Nanobody designs against an actinomycete transglycosylase SLT domain-containing protein

The starting design is a nanobody modelled against a transglycosylase SLT domain-containing protein from Actinomycetes. Nothing here is assayed: structures and effects on binding are all computed.

Target sequence: MTYTNNLDGWIRESLDIMAKHNIPGTYNGIYRNVIRESSGNPLAINNWDSNAAKGTPSKGLLQVIDPTFAAYHVPGTAFDPYNPVANITAACNYAAARYGSIDNVFGAY

Starting design: QVQLQESGGGLVQAGGSLRLSCAASAALSSFKAMGWYRQAPGKERAAAAAAYSDGSTSAADSVKGRFTISRDNAKNTVYLQMNSLKPEDTAVYYCAALPIDNFDLAYWGQGTQVTVSS

Predicted starting complex, target first:
């Protein structure tokens, strides 16, 4: 299976991986949150919030802090919060645990 | 409140080994994950390795095959065995833990310095 190397392709690849791991979420739910969190920039980092003051800035497409990324990392993806697919899948795995699904997230999380 | 205490850092020659320890004030079963993070001068803190309650581990590509993370539940301690050390591994190493019952709070140690001389 080949995916485009852009936001659309990263989301579609993430959805396929999520399905294999029984992680809920839809394309639109992921897209909406990616645009809010990083404007689609996989290298985004937030050095201005309380997480950054603790030495744990939010990173990547869905702005995940390092300990959360590690805890919810989905096997088969890179262990790198700036990797688009790894970031999306970990964030969705976290959102499943905390909120039931990434589709239930409408603000900063 | 959980406290994490790192130890085992120091100065070592390239090619050498060190074992870092992270002692937790709570049972390791209370954490979804524990891990080691490092921050080199002028760089952001980044994950090196993580261990999970199911016995699996993850490691950054830059340390795979050289660093091994392990747990001793009886001592509430997580270890990082660092082999084949390179000058690029010079950093402050931090232990962190994410509790099962708190999605918003990670616990961090104070850090331990590792310096690898060429």
């Amino acid at each position: 299976m080949t995916y485009t190397n852009n936001l659309d392709g990263w989301i579609r690849e993430s959805l396929d991986i999520m399905a294999k791991h029984n992680i809920p979420g839809t394309y639109n739910g992921i897209y909406r949150n990616v645009i809010r969190e990083s404007s689609g920039n996989p290298l985004a980092i937030n050095n201005w919030d309380s997480n950054a003051a603790k030495g744990t800035p939010s990173k990547g497409l869905l702005q995940v802090i390092d300990p959360t990324f590690a805890a919810y990392h989905v096997p088969g993806t890179a262990f790198d919060p700036y990797n688009p697919v790894a970031n999306i899948t970990a964030a969705c795995n976290y959102a499943a645990a905390r909120y039931g699904s990434i589709d239930n997230v409408f603000g900063a999380y | 409140q959980v406290q994490l205490q790192e130890s085992g850092g120091g100065l070592v020659q390239a090619g050498g080994s060190l074992r870092l320890s992270c002692a937790a004030s709570a049972a390791l079963s209370s954490f979804k994950a524990m891990g080691w993070y490092r921050q080199a001068p002028g760089k952001e803190r980044a994950a090196a390795a993580a261990a999970y309650s199911d016995g699996s581990t993850s490691a950054a590509d830059s340390v795979k095959g050289r660093f091994t993370i392990s747990r001793d539940n009886a001592k509430n301690t997580v270890y990082l065995q660092m082999n084949s050390l390179k000058p690029e591994d010079t950093a402050v190493y931090y232990c962190a833990a994410l509790p099962i019952d708190n999605f918003d709070l990670a616990y961090w140690g104070q850090g331990t310095q590792v310096t690898v001389s060429s």

Numbering is sequential along each chain, not by an antibody scheme. The binder's CDR1 and CDR2 rest on the target's helical Ala70 and Ala71, while CDR3 reaches Tyr94 and Arg98. The framework also contributes: Glu44 forms a salt bridge with target Lys59, and Ala47 lies against target Phe79. Each candidate is compared with the parent sequence, the best design so far.

1. A59F replaces a CDR2 alanine that grazes target Phe79. When it is introduced into the parent sequence, predicted binding declines sharply. No reliable pose emerges, and so slight an original contact does not explain the loss.

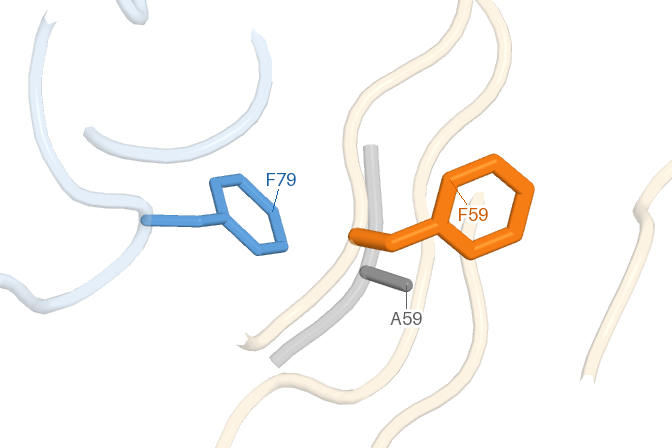
A59F near target Phe79, with the old side chain gray, the new one orange and target residues blue. Each close-up shows one of several predicted models, with close polar atoms joined by dashes; some don't hold up in repeat predictions, and the text doesn't count them.

2. F103Q alters a CDR3 phenylalanine that packs against target Tyr72, Tyr94, Ala97 and Arg98. The edit is expected to weaken the complex greatly. The candidate cannot be placed with confidence; a polar amide probably substitutes poorly for a ring among these tyrosines.

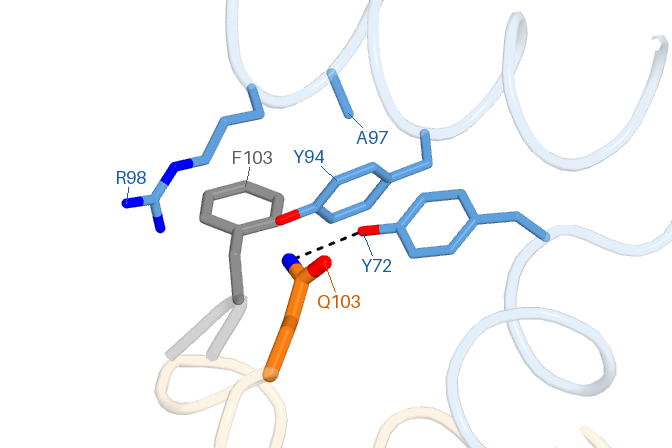
F103Q with target Tyr72, Tyr94, Ala97 and Arg98.

3. F103Y adds a hydroxyl to the same ring, beside target Tyr72 and Tyr94. After this edit, the binder is predicted to roughly match the parent sequence in affinity. Tyrosine keeps the packing and hydrogen-bonds to the backbone of target Ala97, a bond that may only repay the cost of shedding water. Phe103 stays.

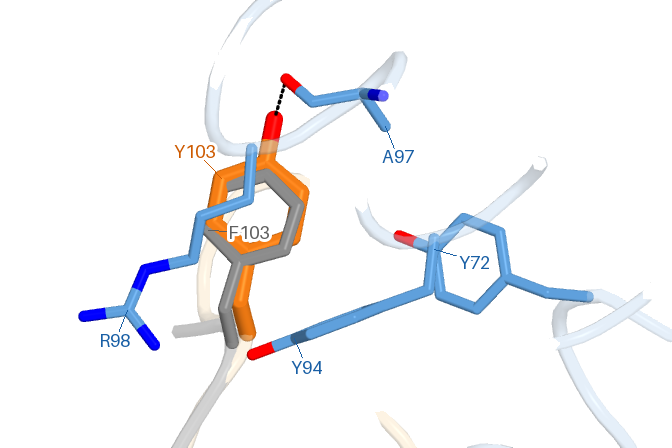
F103Y with target Tyr72, Tyr94, Ala97 and Arg98.

4. Y52F removes the hydroxyl from a CDR2 tyrosine that contacts target Ala70 and Ala71 and hydrogen-bonds to the Ala70 backbone. With this edit in place, modelled binding falls steeply. The pose becomes uncertain, suggesting that the hydrogen bond matters and the ring alone is insufficient.

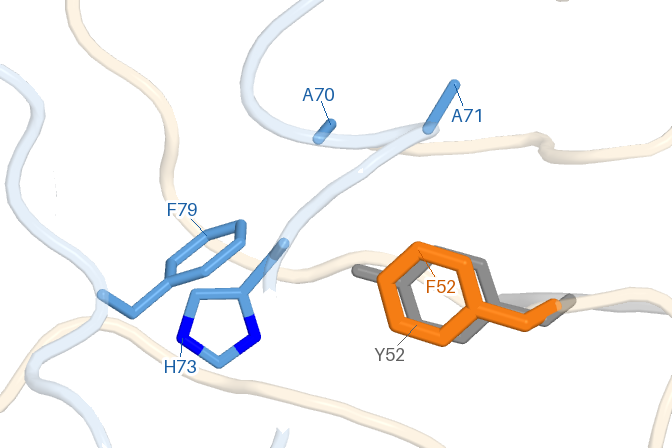
Y52F with target Ala70, Ala71, His73 and Phe79.

5. K32L replaces a CDR1 lysine lying against target Ala71 and Tyr72. It is expected to leave the complex much weaker. No dependable pose is found. Lysine may suit this spot because its long chain can pack while its charge stays in water.

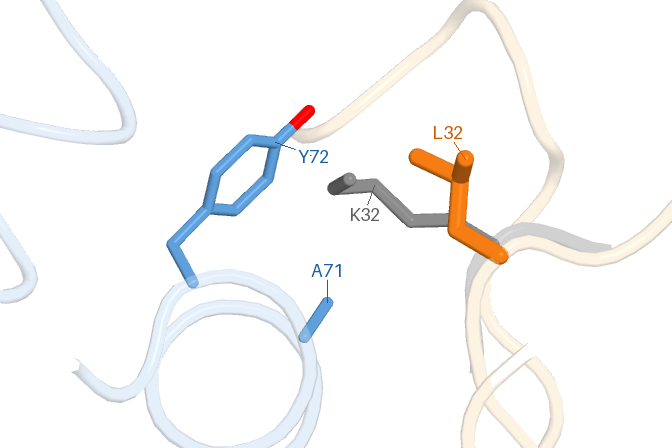
K32L, laid onto the earlier design's pose, with target Ala71 and Tyr72.

6. F103I puts a branched aliphatic side chain in place of the ring contacting target Tyr72, Tyr94, Ala97 and Arg98. Afterward, the binder shows a large loss in predicted affinity. There is no convincing pose, so hydrophobicity alone seems unable to replace the flat aromatic surface.

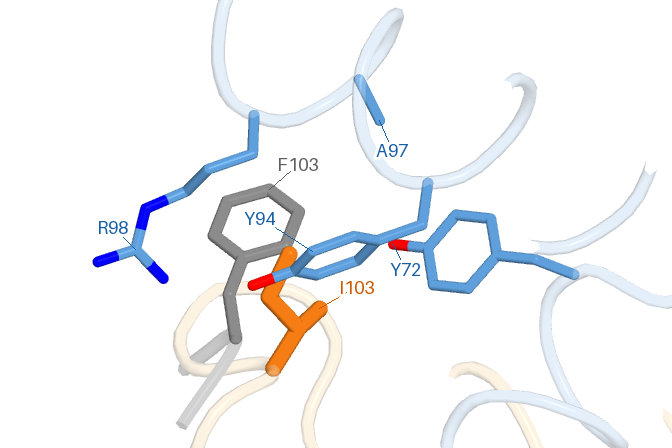
F103I with target Tyr72, Tyr94, Ala97 and Arg98.

7. L98D replaces the CDR3 leucine that rests on target Ala71. When it enters the parent sequence, computed binding drops heavily. The model settles on no trustworthy pose, plausibly because a carboxylate is costly to bury against a nonpolar helix face.

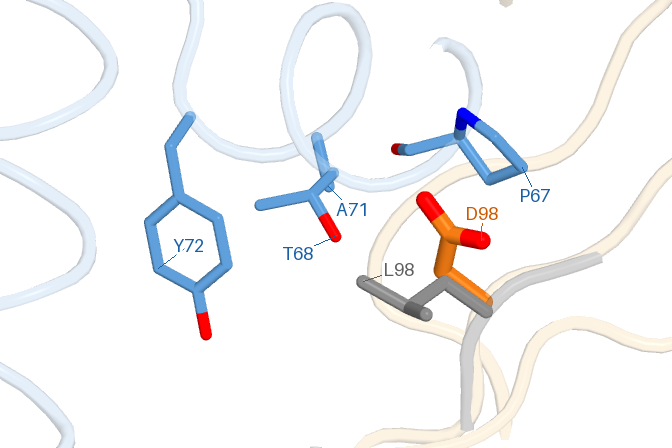
L98D, laid onto the earlier design's pose, with target Pro67, Thr68, Ala71 and Tyr72.

8. L105Q changes a CDR3 leucine that has no persistent contact with the target. The edit is expected to strengthen the complex. Gln105 makes no lasting contact either, so the interface offers no explanation, though a polar residue may better suit the loop. This candidate becomes the parent sequence.

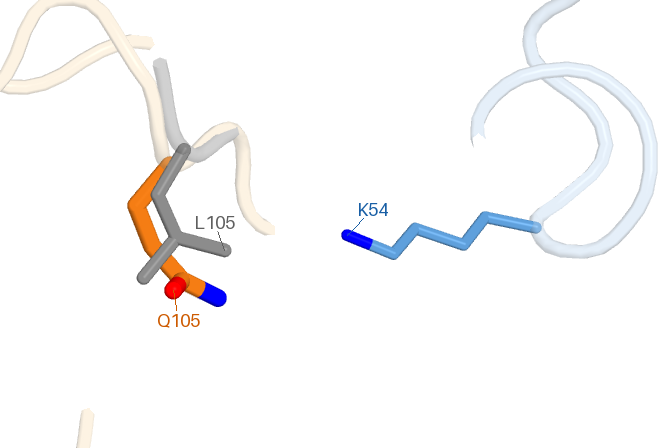
L105Q with target Lys54.

9. L98I swaps the leucine on target Ala71 for its isomer. After the edit, the binder is predicted to lose affinity relative to the parent sequence. Ile98 touches target Pro67 as well as Ala71, but branching next to the backbone may fit the loop less well. Leu98 stays.

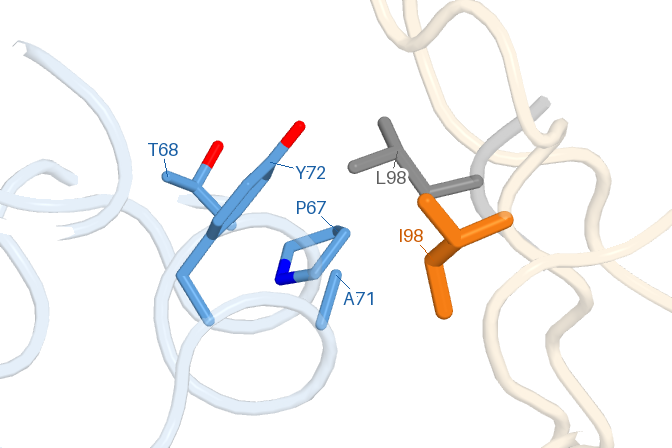
L98I with target Pro67, Thr68, Ala71 and Tyr72.

10. L98Y and F103A together change the leucine on target Ala71 and the ring against target Tyr72, Tyr94, Ala97 and Arg98. When both are introduced, predicted binding declines. Tyr98 spreads over target Pro67, Thr68, Ala71 and Tyr72, Ala103 makes only glancing contact, and binder Asp104 gains a hydrogen bond to target Tyr94. Losing the ring at 103 may outweigh these additions, but the edits cannot be judged separately. Neither is kept.

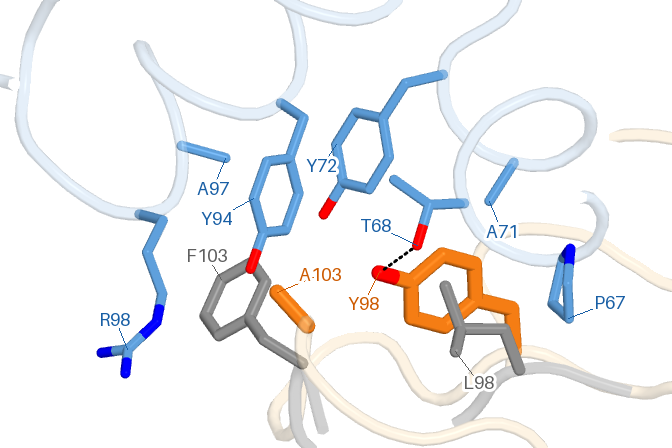
L98Y and F103A with target Pro67, Thr68, Ala71, Tyr72, Tyr94, Ala97 and Arg98.

11. Y52R replaces the tyrosine that packs on target Ala70 and Ala71 and bonds to the Ala70 backbone. A stronger complex is expected. Arg52 preserves the hydrogen bond and the Ala71 contact. Taken with Y52F, this suggests that the position needs a far-reaching hydrogen-bond donor more than a ring, although the contacts do not show why arginine surpasses tyrosine. The edit is carried forward.

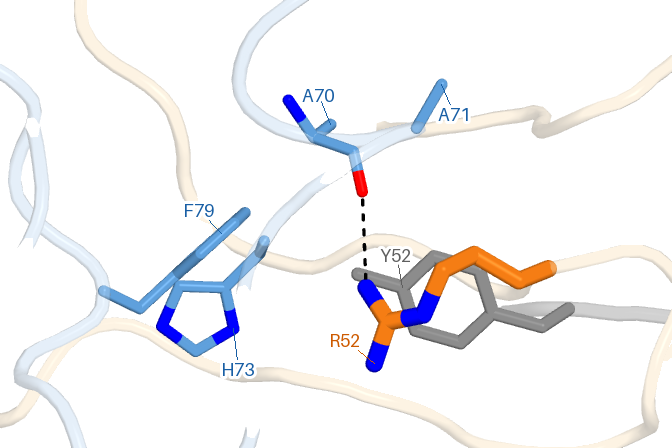
Y52R with target Ala70, Ala71, His73 and Phe79.

12. L98F replaces a leucine that now only brushes target Pro67, Thr68, Ala71 and Tyr72. After this edit, the binder shows a predicted gain in affinity. Phe98 packs against target Asp66, Pro67 and Ala70, and binder Ala33 also reaches Ala70. Framework hydrogen bonds rearrange, and binder Phe103 leaves target Ala97. The broad ring probably covers the helix face better than leucine does, and it joins the parent sequence.

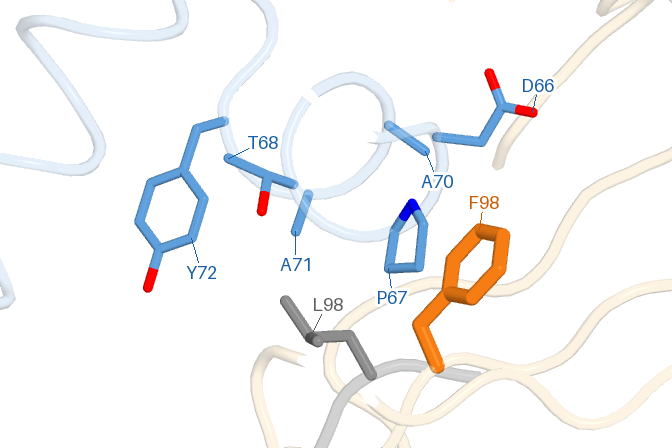
L98F with target Asp66, Pro67, Thr68, Ala70, Ala71 and Tyr72.

13. A50G and S53L alter CDR2, where Ala50 rests on target Phe79 and Ser53 has no lasting target contact. When the pair is introduced, modelled binding improves. Gly50 only skims Phe79, and Leu53 still makes no regular contact. Elsewhere, binder Asp104 forms a salt bridge with target Lys54 and binder Lys32 meets target Pro67, while the binder's Tyr37 and Phe103 lose target Asp66 and Tyr72, respectively. The binder may be reseating, but neither edit can be credited alone. Both are retained.

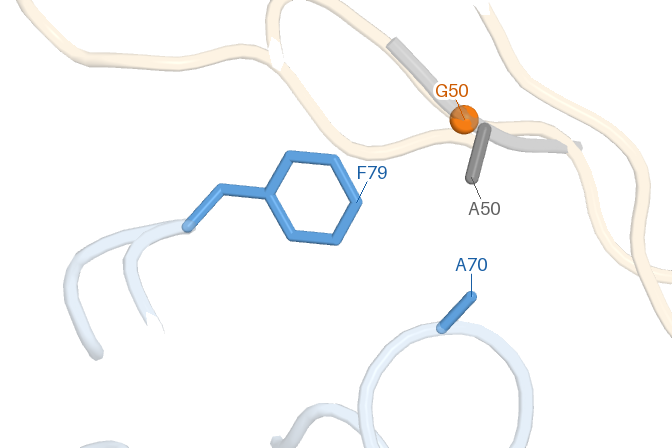
A50G with target Ala70 and Phe79.

14. A59Y replaces the binder alanine that still grazes target Phe79. The edit is expected to leave the complex about as strong as before. Tyr59 makes similarly slight contact. A ring is thus tolerated in this background, and bulk alone is an unconvincing explanation for the A59F result. Ala59 stays.

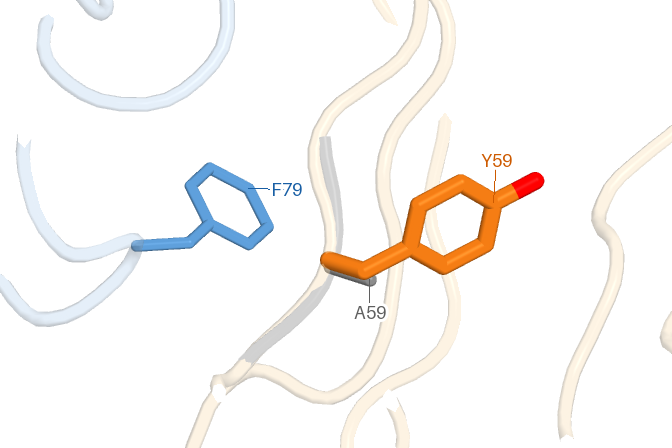
A59Y with target Phe79.

15. S58V and F103M come together. Binder Ser58 hydrogen-bonds to target His73 and packs against it and Phe79; binder Phe103 now only skirts target Ile65, Pro67, Thr68, Tyr94 and Arg98. After these edits, the binder is predicted to lose much of its affinity. Val58 keeps only Phe79, Met103 lies against target Tyr72 and Tyr94, and binder Arg52 shifts its hydrogen bonding from the target's Ala70 backbone to those of Ala71 and His73. Loss of the serine hydroxyl, the ring or both could be responsible. Neither edit is kept.

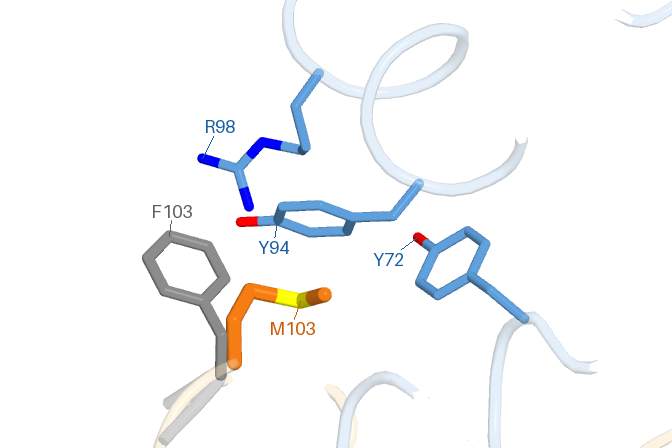
F103M with target Tyr72, Tyr94 and Arg98.

16. D104E lengthens the CDR3 aspartate that packs against target Lys54 and forms a salt bridge with it. When it is introduced, predicted binding holds roughly steady. Glu104 keeps the bridge and touches target Ile65, so charge probably matters more than length. Asp104 stays.

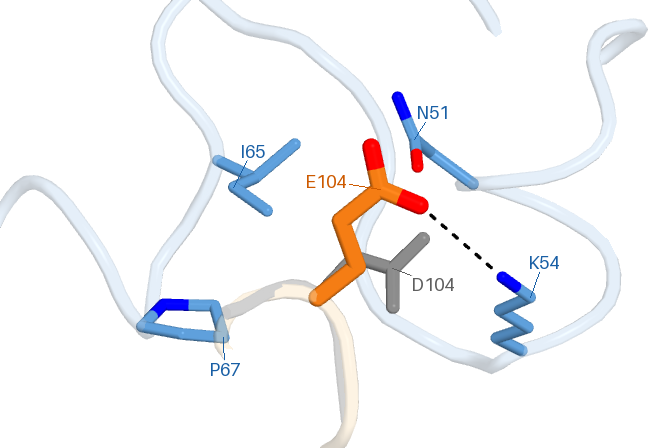
D104E with target Asn51, Lys54, Ile65 and Pro67.

The best design is candidate 13, which carries A50G, Y52R, S53L, L98F and L105Q. It is predicted to bind far better than the starting design, with a confidently modelled interface.

Final design: QVQLQESGGGLVQAGGSLRLSCAASAALSSFKAMGWYRQAPGKERAAAAGARLDGSTSAADSVKGRFTISRDNAKNTVYLQMNSLKPEDTAVYYCAAFPIDNFDQAYWGQGTQVTVSS

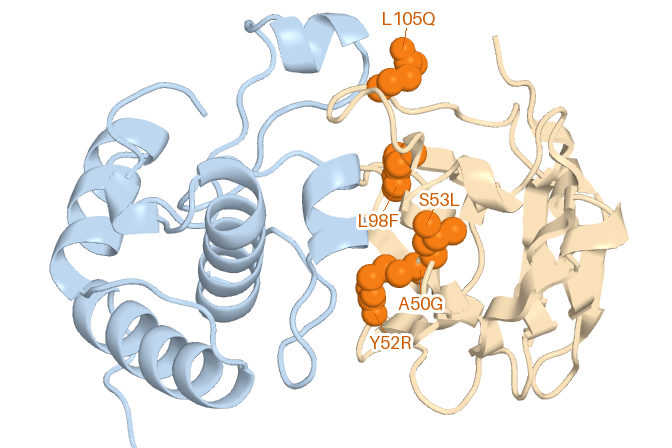
The final complex, with the target pale blue, the binder pale orange and side chains that differ from the start as orange spheres.

The predictions favor a binder that covers the target helix at Asp66, Pro67, Ala70 and Ala71, using phenylalanine at binder position 98, Lys32 and Ala33, and a long donor at 52, preferably arginine, for the target's Ala70 backbone. Around this core, the modelled interface pairs binder Ser58 with target His73 and Phe79, binder Ala47 with Phe79, binder Glu44 with target Lys59 and Tyr82, and either acidic residue at 104 with target Lys54. Phenylalanine or tyrosine is favored at 103, although its contacts fade in the final pose. Gln105 and the Gly50–Leu53 pair help with little direct contact. The predictions disfavor aspartate or isoleucine at 98, leucine at 32, phenylalanine at 52 and the nonaromatic residues tried at 103, and show no benefit from a ring at 59.